User: How does a binder grip a site that mixes charged, polar and greasy side chains?

Advisor: It has to repay the cost of stripping water from polar groups while fitting closely against the nonpolar ones. Here a nanobody faces that problem on a protein tyrosine phosphatase from Bacillales. Structures and outcomes alike are computed, so every verdict reflects a prediction and no measured affinity.

User: The target sequence is: MTQFDMKVIPFEAVLNFRDMGGYKTRDGRIVKNGLLYRSAALGKMTQADKVRFETLGVKTIFDYRDEHEARNNPNPTFKDAKYIQIPAKGNHAFEMPTNTGGHNFYKVVSPEMFRDFYAQMPFNNVSFKKLMATIQNPDNLGLVHHCAVGKDRTGIGGALILLALDVPEETIMQDYLETNIYLRPMVERMAQAIQDTFNDHELQQFHALMSAREDYLQAAFDAMDSKYGSKNVFLEQEFGLTTEKRQQLQEYCLC

The starting nanobody is: QVQLQESGGGLVQAGGSLRLSCAASGIISDYYDMAWYRQTPGKQRERIAIIFNDRDAEYVDSVKGRFTISRDDAKNTMYLQMNSLIPEDTAVYYCNLAMYLGNLLFRFWGRGTQVTVSS

Here is the predicted structure of the unmutated complex.
Amino acid sequence: MTQFDMKVIPFEAVLNFRDMGGYKTRDGRIVKNGLLYRSAALGKMTQADKVRFETLGVKTIFDYRDEHEARNNPNPTFKDAKYIQIPAKGNHAFEMPTNTGGHNFYKVVSPEMFRDFYAQMPFNNVSFKKLMATIQNPDNLGLVHHCAVGKDRTGIGGALILLALDVPEETIMQDYLETNIYLRPMVERMAQAIQDTFNDHELQQFHALMSAREDYLQAAFDAMDSKYGSKNVFLEQEFGLTTEKRQQLQEYCLC
Amino acid sequence: QVQLQESGGGLVQAGGSLRLSCAASGIISDYYDMAWYRQTPGKQRERIAIIFNDRDAEYVDSVKGRFTISRDDAKNTMYLQMNSLIPEDTAVYYCNLAMYLGNLLFRFWGRGTQVTVSS
């Protein structure tokens, strides 16, 4: 039985939902299951999905989405879980020209812009500061953190949590890139809808923008090192996670 | 590609009513909002009403109580019922759709439909 078989939680209508446990830390401990989950948006949960979700014992739902996203796809209510919604500011708006159609969609967004978004997102960010403060109280765990598709804002949030738990960057990168597997049904449905109107180059750009890519998350890691010299200094300076506080978090979350 | 087609504009006397429609095609996301904007010559477009997926709506003060926005998701069509029209409502009215693809928001525009309110 592999680690991946145990961490994916199958929902009918929620994508990219997985337990963040099971990863080995640098000192050989393992992240506990049942404490930290990541996901795409929860608003399409079926009744069966809601029943399954309640078995997980989640106490906190942490939502990175802005007000318009949350309003257009509201989370279900669970009486035993508190809901925290603080925009992580990863949304970018583009005005499409009339009569030139969607063919210009990818021309206004590029992988380079995405690398820049990732490089900036971890810093001076009220949402991630709240996330990292929230996880330091064990009463707030089981915690699900999510955005729209669980890729970018959740990818950064997941990386921050795993860095604080002393999981190696290579393992964090592998966790991030698994998003491509779990979003495949959505991305393929979208690609099918546009394939007759997009040429091969446009489809390639669409896939680049809808994918988790190593260079995206690496841009965030590089920015952390560039600004602070190391991940531990970054965590302390941005989030107040001193060595002592990280050790306390690790005592609760690792086994 | 997303396409928006407005209809229902025209000439109407002050105090009259019009109903604008905007039919949308090519939507590839389950999550989008729609809005009506208007523009008089030489001025910037202004959003006058917006309707969200949950059917909640917001209006600018100048049209509150006179205009009603609604949507029919089965037809991918938005409507603007405009009552008690005044000459100051004369403008080109534009349909707008904001569609989310992950964390990206794309705004699409119709060609506009002229509304002229005579005294």
């Amino acid at each position: 039985m592999t680690q991946f078989d145990m961490k994916v939680i199958p929902f009918e209508a929620v994508l990219n939902f997985r337990d963040m446990g099971g990863y080995k830390t640098r000192d050989g401990r393992i992240v506990k299951n049942g404490l930290l989950y990541r996901s795409a948006a929860l608003g399409k949960m079926t009744q069966a999905d809601k029943v399954r979700f309640e078995t997980l014992g989640v106490k906190t739902i942490f939502d990175y989405r802005d007000e318009h996203e949350a309003r257009n796809n509201p989370n279900p209510t669970f009486k035993d879980a508190k809901y925290i919604q603080i925009p992580a500011k990863g949304n970018h708006a583009f005005e499409m020209p009339t009569n030139t159609g969607g063919h210009n969609f990818y021309k206004v967004v590029s992988p380079e812009m995405f690398r820049d978004f990732y490089a900036q997102m971890p810093f001076n960010n009220v949402s991630f500061k709240k996330l990292m403060a929230t996880i330091q109280n064990p009463d707030n765990l089981g915690l699900v953190h999510h955005c729209a598709v669980g890729k970018d804002r959740t990818g950064i949030g997941g990386a921050l949590i795993l860095l604080a738990l002393d999981v190696p960057e290579e393992t964090i990168m592998q966790d991030y890139l698994e998003t491509n597997i779990y979003l495949r049904p959505m991305v393929e449905r979208m690609a099918q809808a546009i394939q007759d109107t997009f040429n091969d180059h446009e489809l390639q750009q669409f896939h680049a923008l809808m994918s988790a890519r190593e260079d995206y998350l690496q841009a965030a890691f590089d920015a952390m090192d560039s600004k602070y010299g190391s991940k531990n200094v970054f965590l302390e300076q941005e989030f107040g996670l001193t060595t002592e506080k990280r050790q306390q978090l690790q005592e609760y979350c690792l086994c | 590609q997303v396409q928006l087609q407005e209809s229902g504009g025209g000439l109407v006397q002050a105090g009259g009513s019009l109903r604008l429609s905007c039919a949308a095609s090519g939507i590839i996301s389950d999550y989008y909002d729609m809005a009506w904007y208007r523009q008089t010559p030489g001025k910037q477009r202004e959003r006058i009403a917006i309707i969200f997926n949950d059917r909640d709506a917001e209006y600018v003060d100048s049209v509150k109580g006179r205009f009603t926005i609604s949507r029919d998701d089965a037809k991918n069509t938005m409507y603007l019922q405009m009552n008690s029209l005044i000459p100051e409502d004369t403008a080109v009215y534009y349909c707008n759709l904001a569609m989310y693809l992950g964390n990206l928001l794309f705004r699409f525009w119709g060609r506009g439909t002229q509304v002229t309110v005579s005294s």

Numbering runs sequentially along each chain, and each trial modifies the parent, the best design so far. What does R107F in the binder's CDR3 do?

Advisor: R107 has no known partners, because the starting design cannot be placed reliably on the target. The prediction is essentially unchanged. Swapping the charge for a ring leaves the placement uncertain.

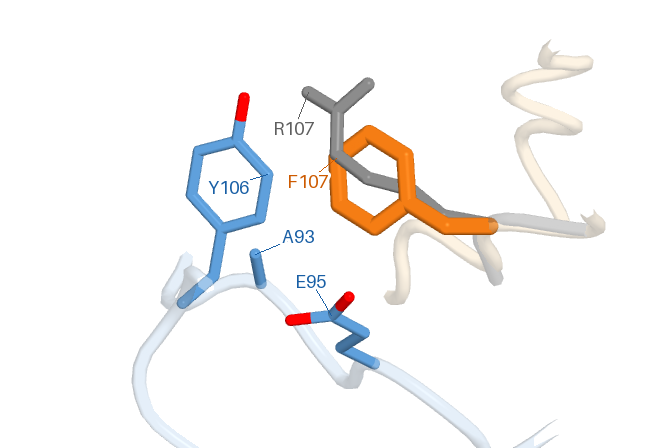
R107F near target A93, E95 and Y106, with the old binder laid onto the new pose and the old side chain gray, the new one orange and target residues blue. In every panel, a dashed line is a polar contact in that particular model; some don't hold up in repeat predictions, and the text doesn't count them.

User: What about Y31F+F52V, in CDR1 and CDR2?

Advisor: Neither ring has a dependable contact. The pair comes out level in silico. Removing a hydroxyl and shrinking a side chain produces no settled pose to interpret.

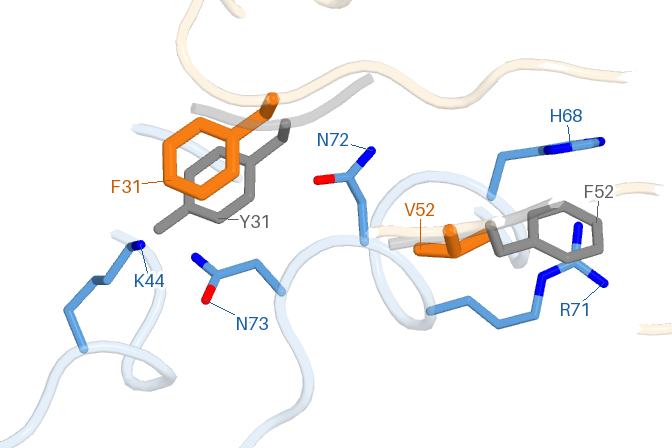
Y31F+F52V beside target K44, H68, R71, N72 and N73.

User: And Y31K+L104D?

Advisor: These put charges in CDR1 and CDR3, replacing residues with unknown partners. The predicted effect is negative. Losing hydrophobic surface may hurt, but the pose remains unresolved and neither change can be singled out.

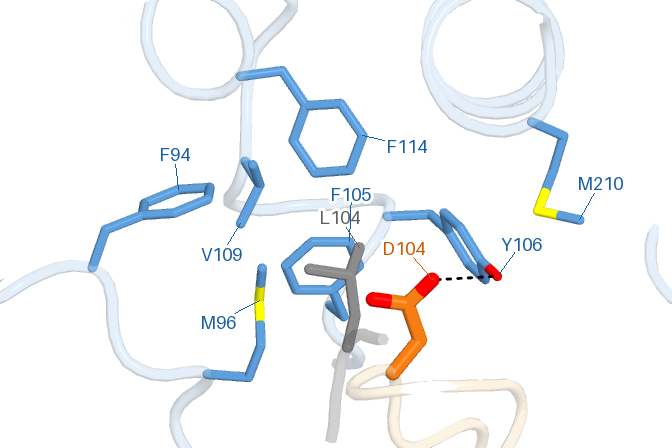
L104D among target F94, M96, F105 and F114.

User: How does Y100Q+L105M fare?

Advisor: Both sit in CDR3, without established contacts. The predicted effect is neutral. These more flexible side chains also leave the binder's position undetermined.

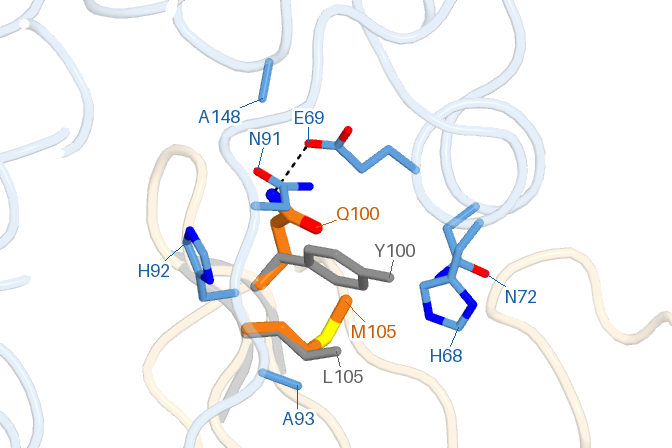
Y100Q+L105M near target H68, E69, N72, H92 and A93.

User: Suppose the changes are L101P+R107F?

Advisor: Neither CDR3 residue has a trustworthy partner. This design underperforms in silico, again without a clear pose. Since R107F alone is neutral, suspicion falls on proline, which restricts the loop and removes a backbone NH.

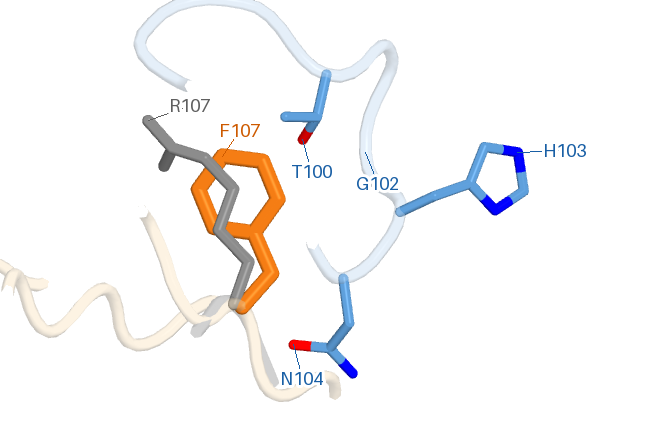
R107F near target T100, G102, H103 and N104, with the old binder laid onto the new pose.

User: What happens with F52N+G102R?

Advisor: The CDR2 ring and CDR3 glycine have no assigned contacts. The variant is expected to be a weaker binder. Arginine could crowd the loop, or the ring could be missed, but no reliable structure decides it. The starting design remains the parent.

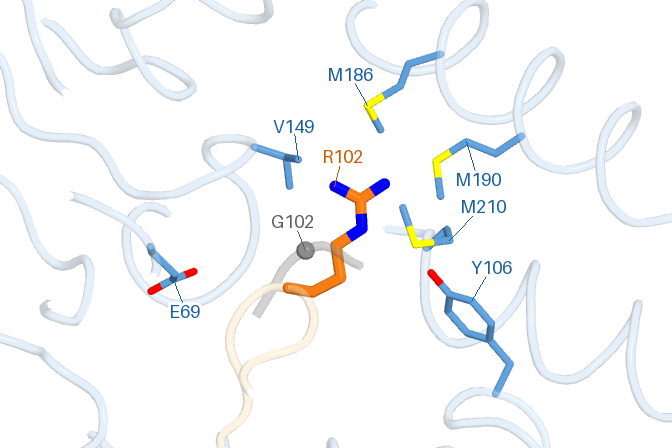
G102R near target E69, V149, M190 and M210.

User: And N103D+R107K?

Advisor: Both are CDR3 residues with no defined partners. The pair comes out ahead in the prediction and becomes the parent.

A credible pose now appears. Binder D103 forms a salt bridge with target R153 and hydrogen bonds to the backbone of A148, V149, K151 and D152. This is the phosphate-binding loop, so the carboxylate plausibly mimics phosphate, despite the like charge of nearby D152. Binder K107 rests against target E95 and pairs its backbone with F94 and M96. The aspartate offers an attractive explanation, but the two changes are not separated.

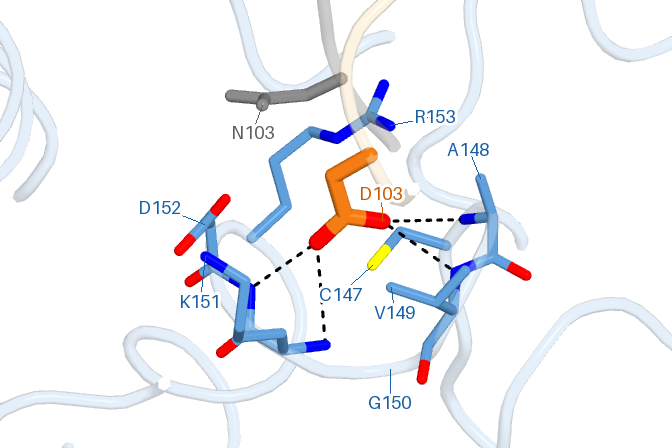
N103D at the target loop running from C147 to R153.

User: From that parent, what does D30E+L101I do?

Advisor: Binder D30 in CDR1 has a salt bridge with target R189, and L101 lies against target F105 and M190. The result is a tie in the prediction, so the parent stays. E30 pairs with target K44 instead, and I101 keeps F105 but loses M190. Binder Y31 gains a hydrogen bond to K44, and Q1 touches target N104. Gains and losses may simply cancel.

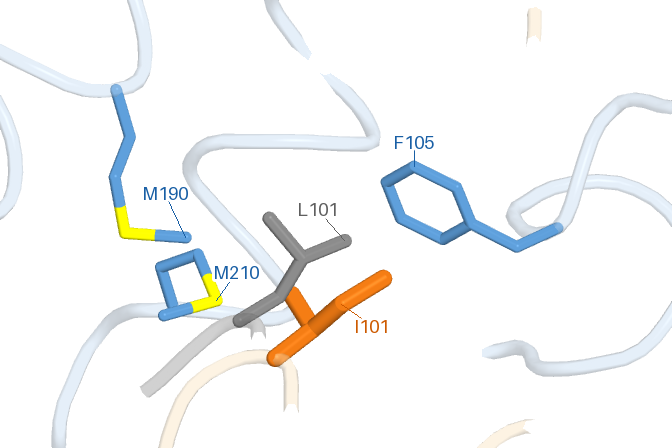
L101I beside target F105, M190 and M210.

User: How about E58W+L104Q?

Advisor: Binder E58 in CDR2 forms a salt bridge with target R71, while L104 leans on target F114. The predicted effect is negative, and the pose becomes unreliable. Giving up either the charge pair or the greasy contact could be responsible. L104D also belongs to a losing pair, which hints that this position prefers a nonpolar residue.

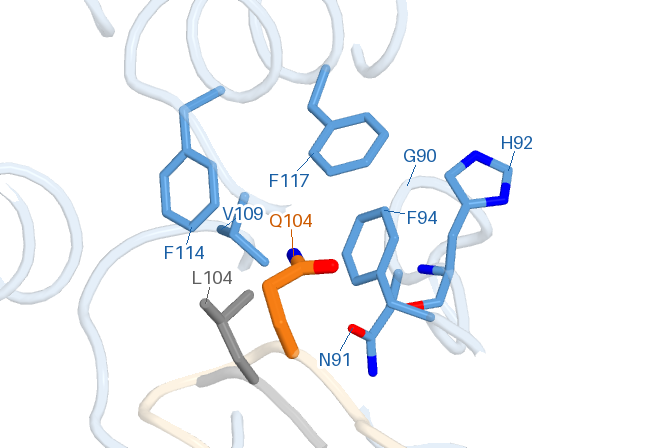
L104Q near target F94, V109, F114 and F117.

User: What about G102D alone?

Advisor: Binder G102 only grazes target A148, V149, M190 and M210. The change falls behind in the prediction, and no dependable pose survives. That nonpolar recess probably has little room for a large, charged side chain, which would also fit the earlier result with arginine.

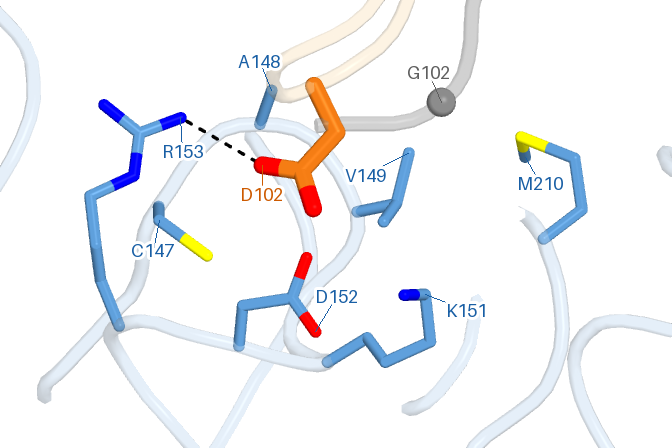
G102D near target A148, V149, R153 and M210.

User: What does Y100F do?

Advisor: Binder Y100 sits against target H68. The variant is expected to be a stronger binder and takes over as parent. F100 touches H68, E69 and N72. Binder D33 also reaches target N72, and binder D54 gains a salt bridge with R71. Without its hydroxyl, the ring likely seats better on this helix and brings neighboring loops closer.

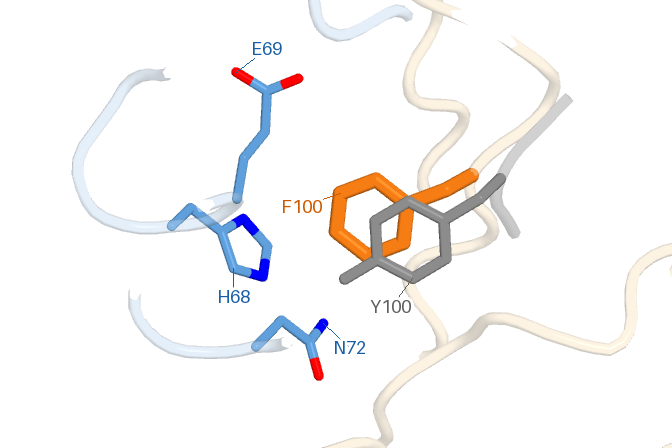
Y100F against target H68, E69 and N72.

User: And Y31F+A57T?

Advisor: Binder Y31 contacts target N73, while A57 in CDR2 has no consistent partner. The pair underperforms badly in silico and is dropped. The pose is no longer trustworthy, so contacts cannot explain the loss. The hydroxyl may matter beside polar N73, or threonine may disturb CDR2. The earlier neutral pair containing Y31F says little, since its parent had no settled pose to lose.

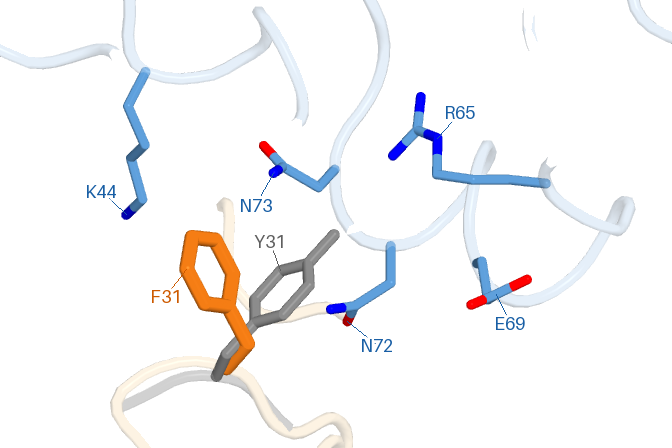
Y31F near target K44, N72 and N73.

User: How does D54T+L105I turn out?

Advisor: Binder D54 has its salt bridge with target R71. L105 touches target A93 and makes a backbone hydrogen bond with F94. The predicted effect is strongly positive, making this the parent.

T54 gives up the salt bridge and rests on target P74. I105 keeps the leucine's contacts and adds backbone bonding to H92. Isoleucine's beta branch favors an extended chain, so it may help CDR3 align with the target's strand, though this trial cannot divide the credit.

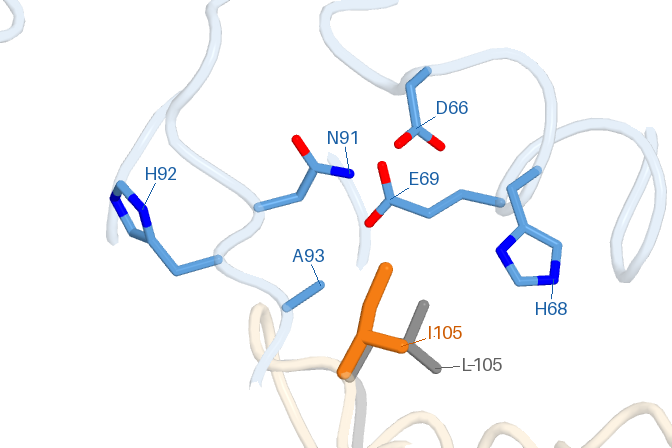
L105I near target N91, H92 and A93.

User: What does F100Y do in this setting?

Advisor: Binder F100 spans target H68, E69 and N72. The reversal comes out behind in the prediction. Y100 retains only E69, binder D33 loses its hydrogen bond and packing with H68, and Q1 leaves target H103. New contacts from binder F52 to H68, T54 to R71's backbone and D103 to R153 evidently do not compensate. Again the hydroxyl seems to hinder the ring's fit.

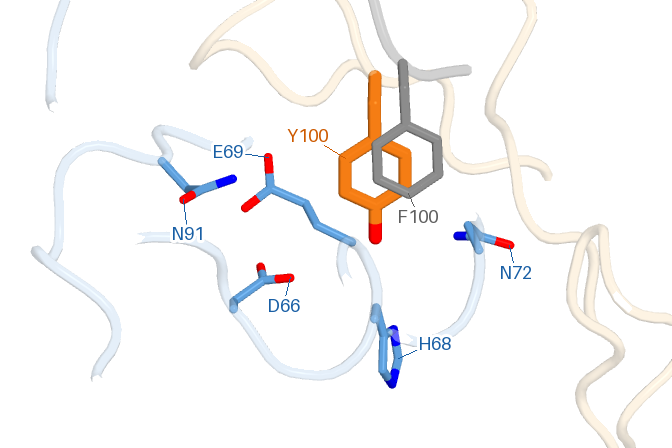
F100Y beside target H68, E69 and N72.

User: And F100Y+I105L?

Advisor: Binder F100 has those same helix contacts, while I105 touches target A93 and bonds to the backbone of H92 and F94. This is expected to be a much weaker binder. Y100 loses N72, as does binder D33. L105 loses the H92 bond, and binder L101 slips off target M210. The drop exceeds that of F100Y alone, supporting a contribution from isoleucine itself, at least alongside tyrosine.

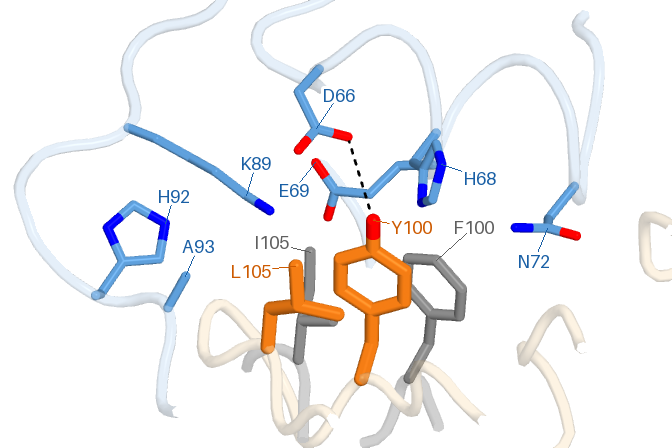
F100Y+I105L near target H68, E69, N72, H92 and A93.

User: Which design is best overall?

Advisor: The one carrying D54T+Y100F+N103D+L105I+R107K. It comes out far ahead of the start in the prediction, though its modelled interface is only moderately certain.

Its sequence is: QVQLQESGGGLVQAGGSLRLSCAASGIISDYYDMAWYRQTPGKQRERIAIIFNTRDAEYVDSVKGRFTISRDDAKNTMYLQMNSLIPEDTAVYYCNLAMFLGDLIFKFWGRGTQVTVSS

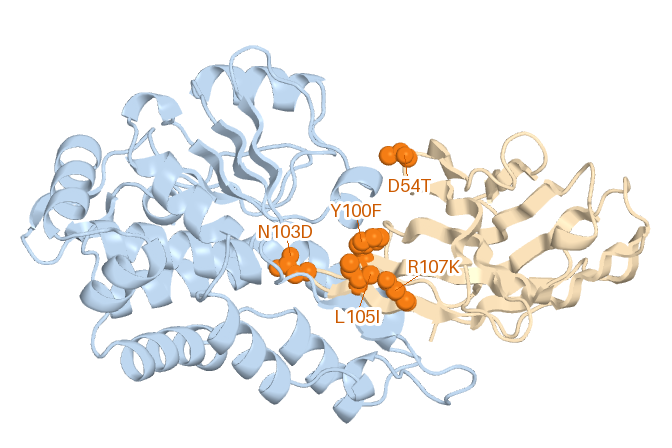
The final complex, with the target pale blue, the binder pale orange and side chains that differ from the start as orange spheres.

User: So what does this target want from a binder?

Advisor: The predictions favor a CDR3 that puts a carboxylate, D103, into the phosphate-binding loop by target R153, then runs along the target's H92 to M96 backbone through beta-branched I105 and K107. They favor phenylalanine at binder position 100, against target H68, E69 and N72, and tiny glycine at 102.

Nonpolar residues complete the modelled grip: binder L101 on target M190, F206 and M210, L104 on F114, and F106 on F94, M96, F105 and V109. Around the edge, binder Y31 and D33 supply hydrogen bonds, T54 meets target P74, and E58 pairs with R71.

The predictions argue against a charged side chain at binder position 102, tyrosine at 100 and a return to leucine at 105. With less certainty, since the changes come in pairs, they also disfavor proline at 101, polar residues at 104, E58W, and Y31F+A57T.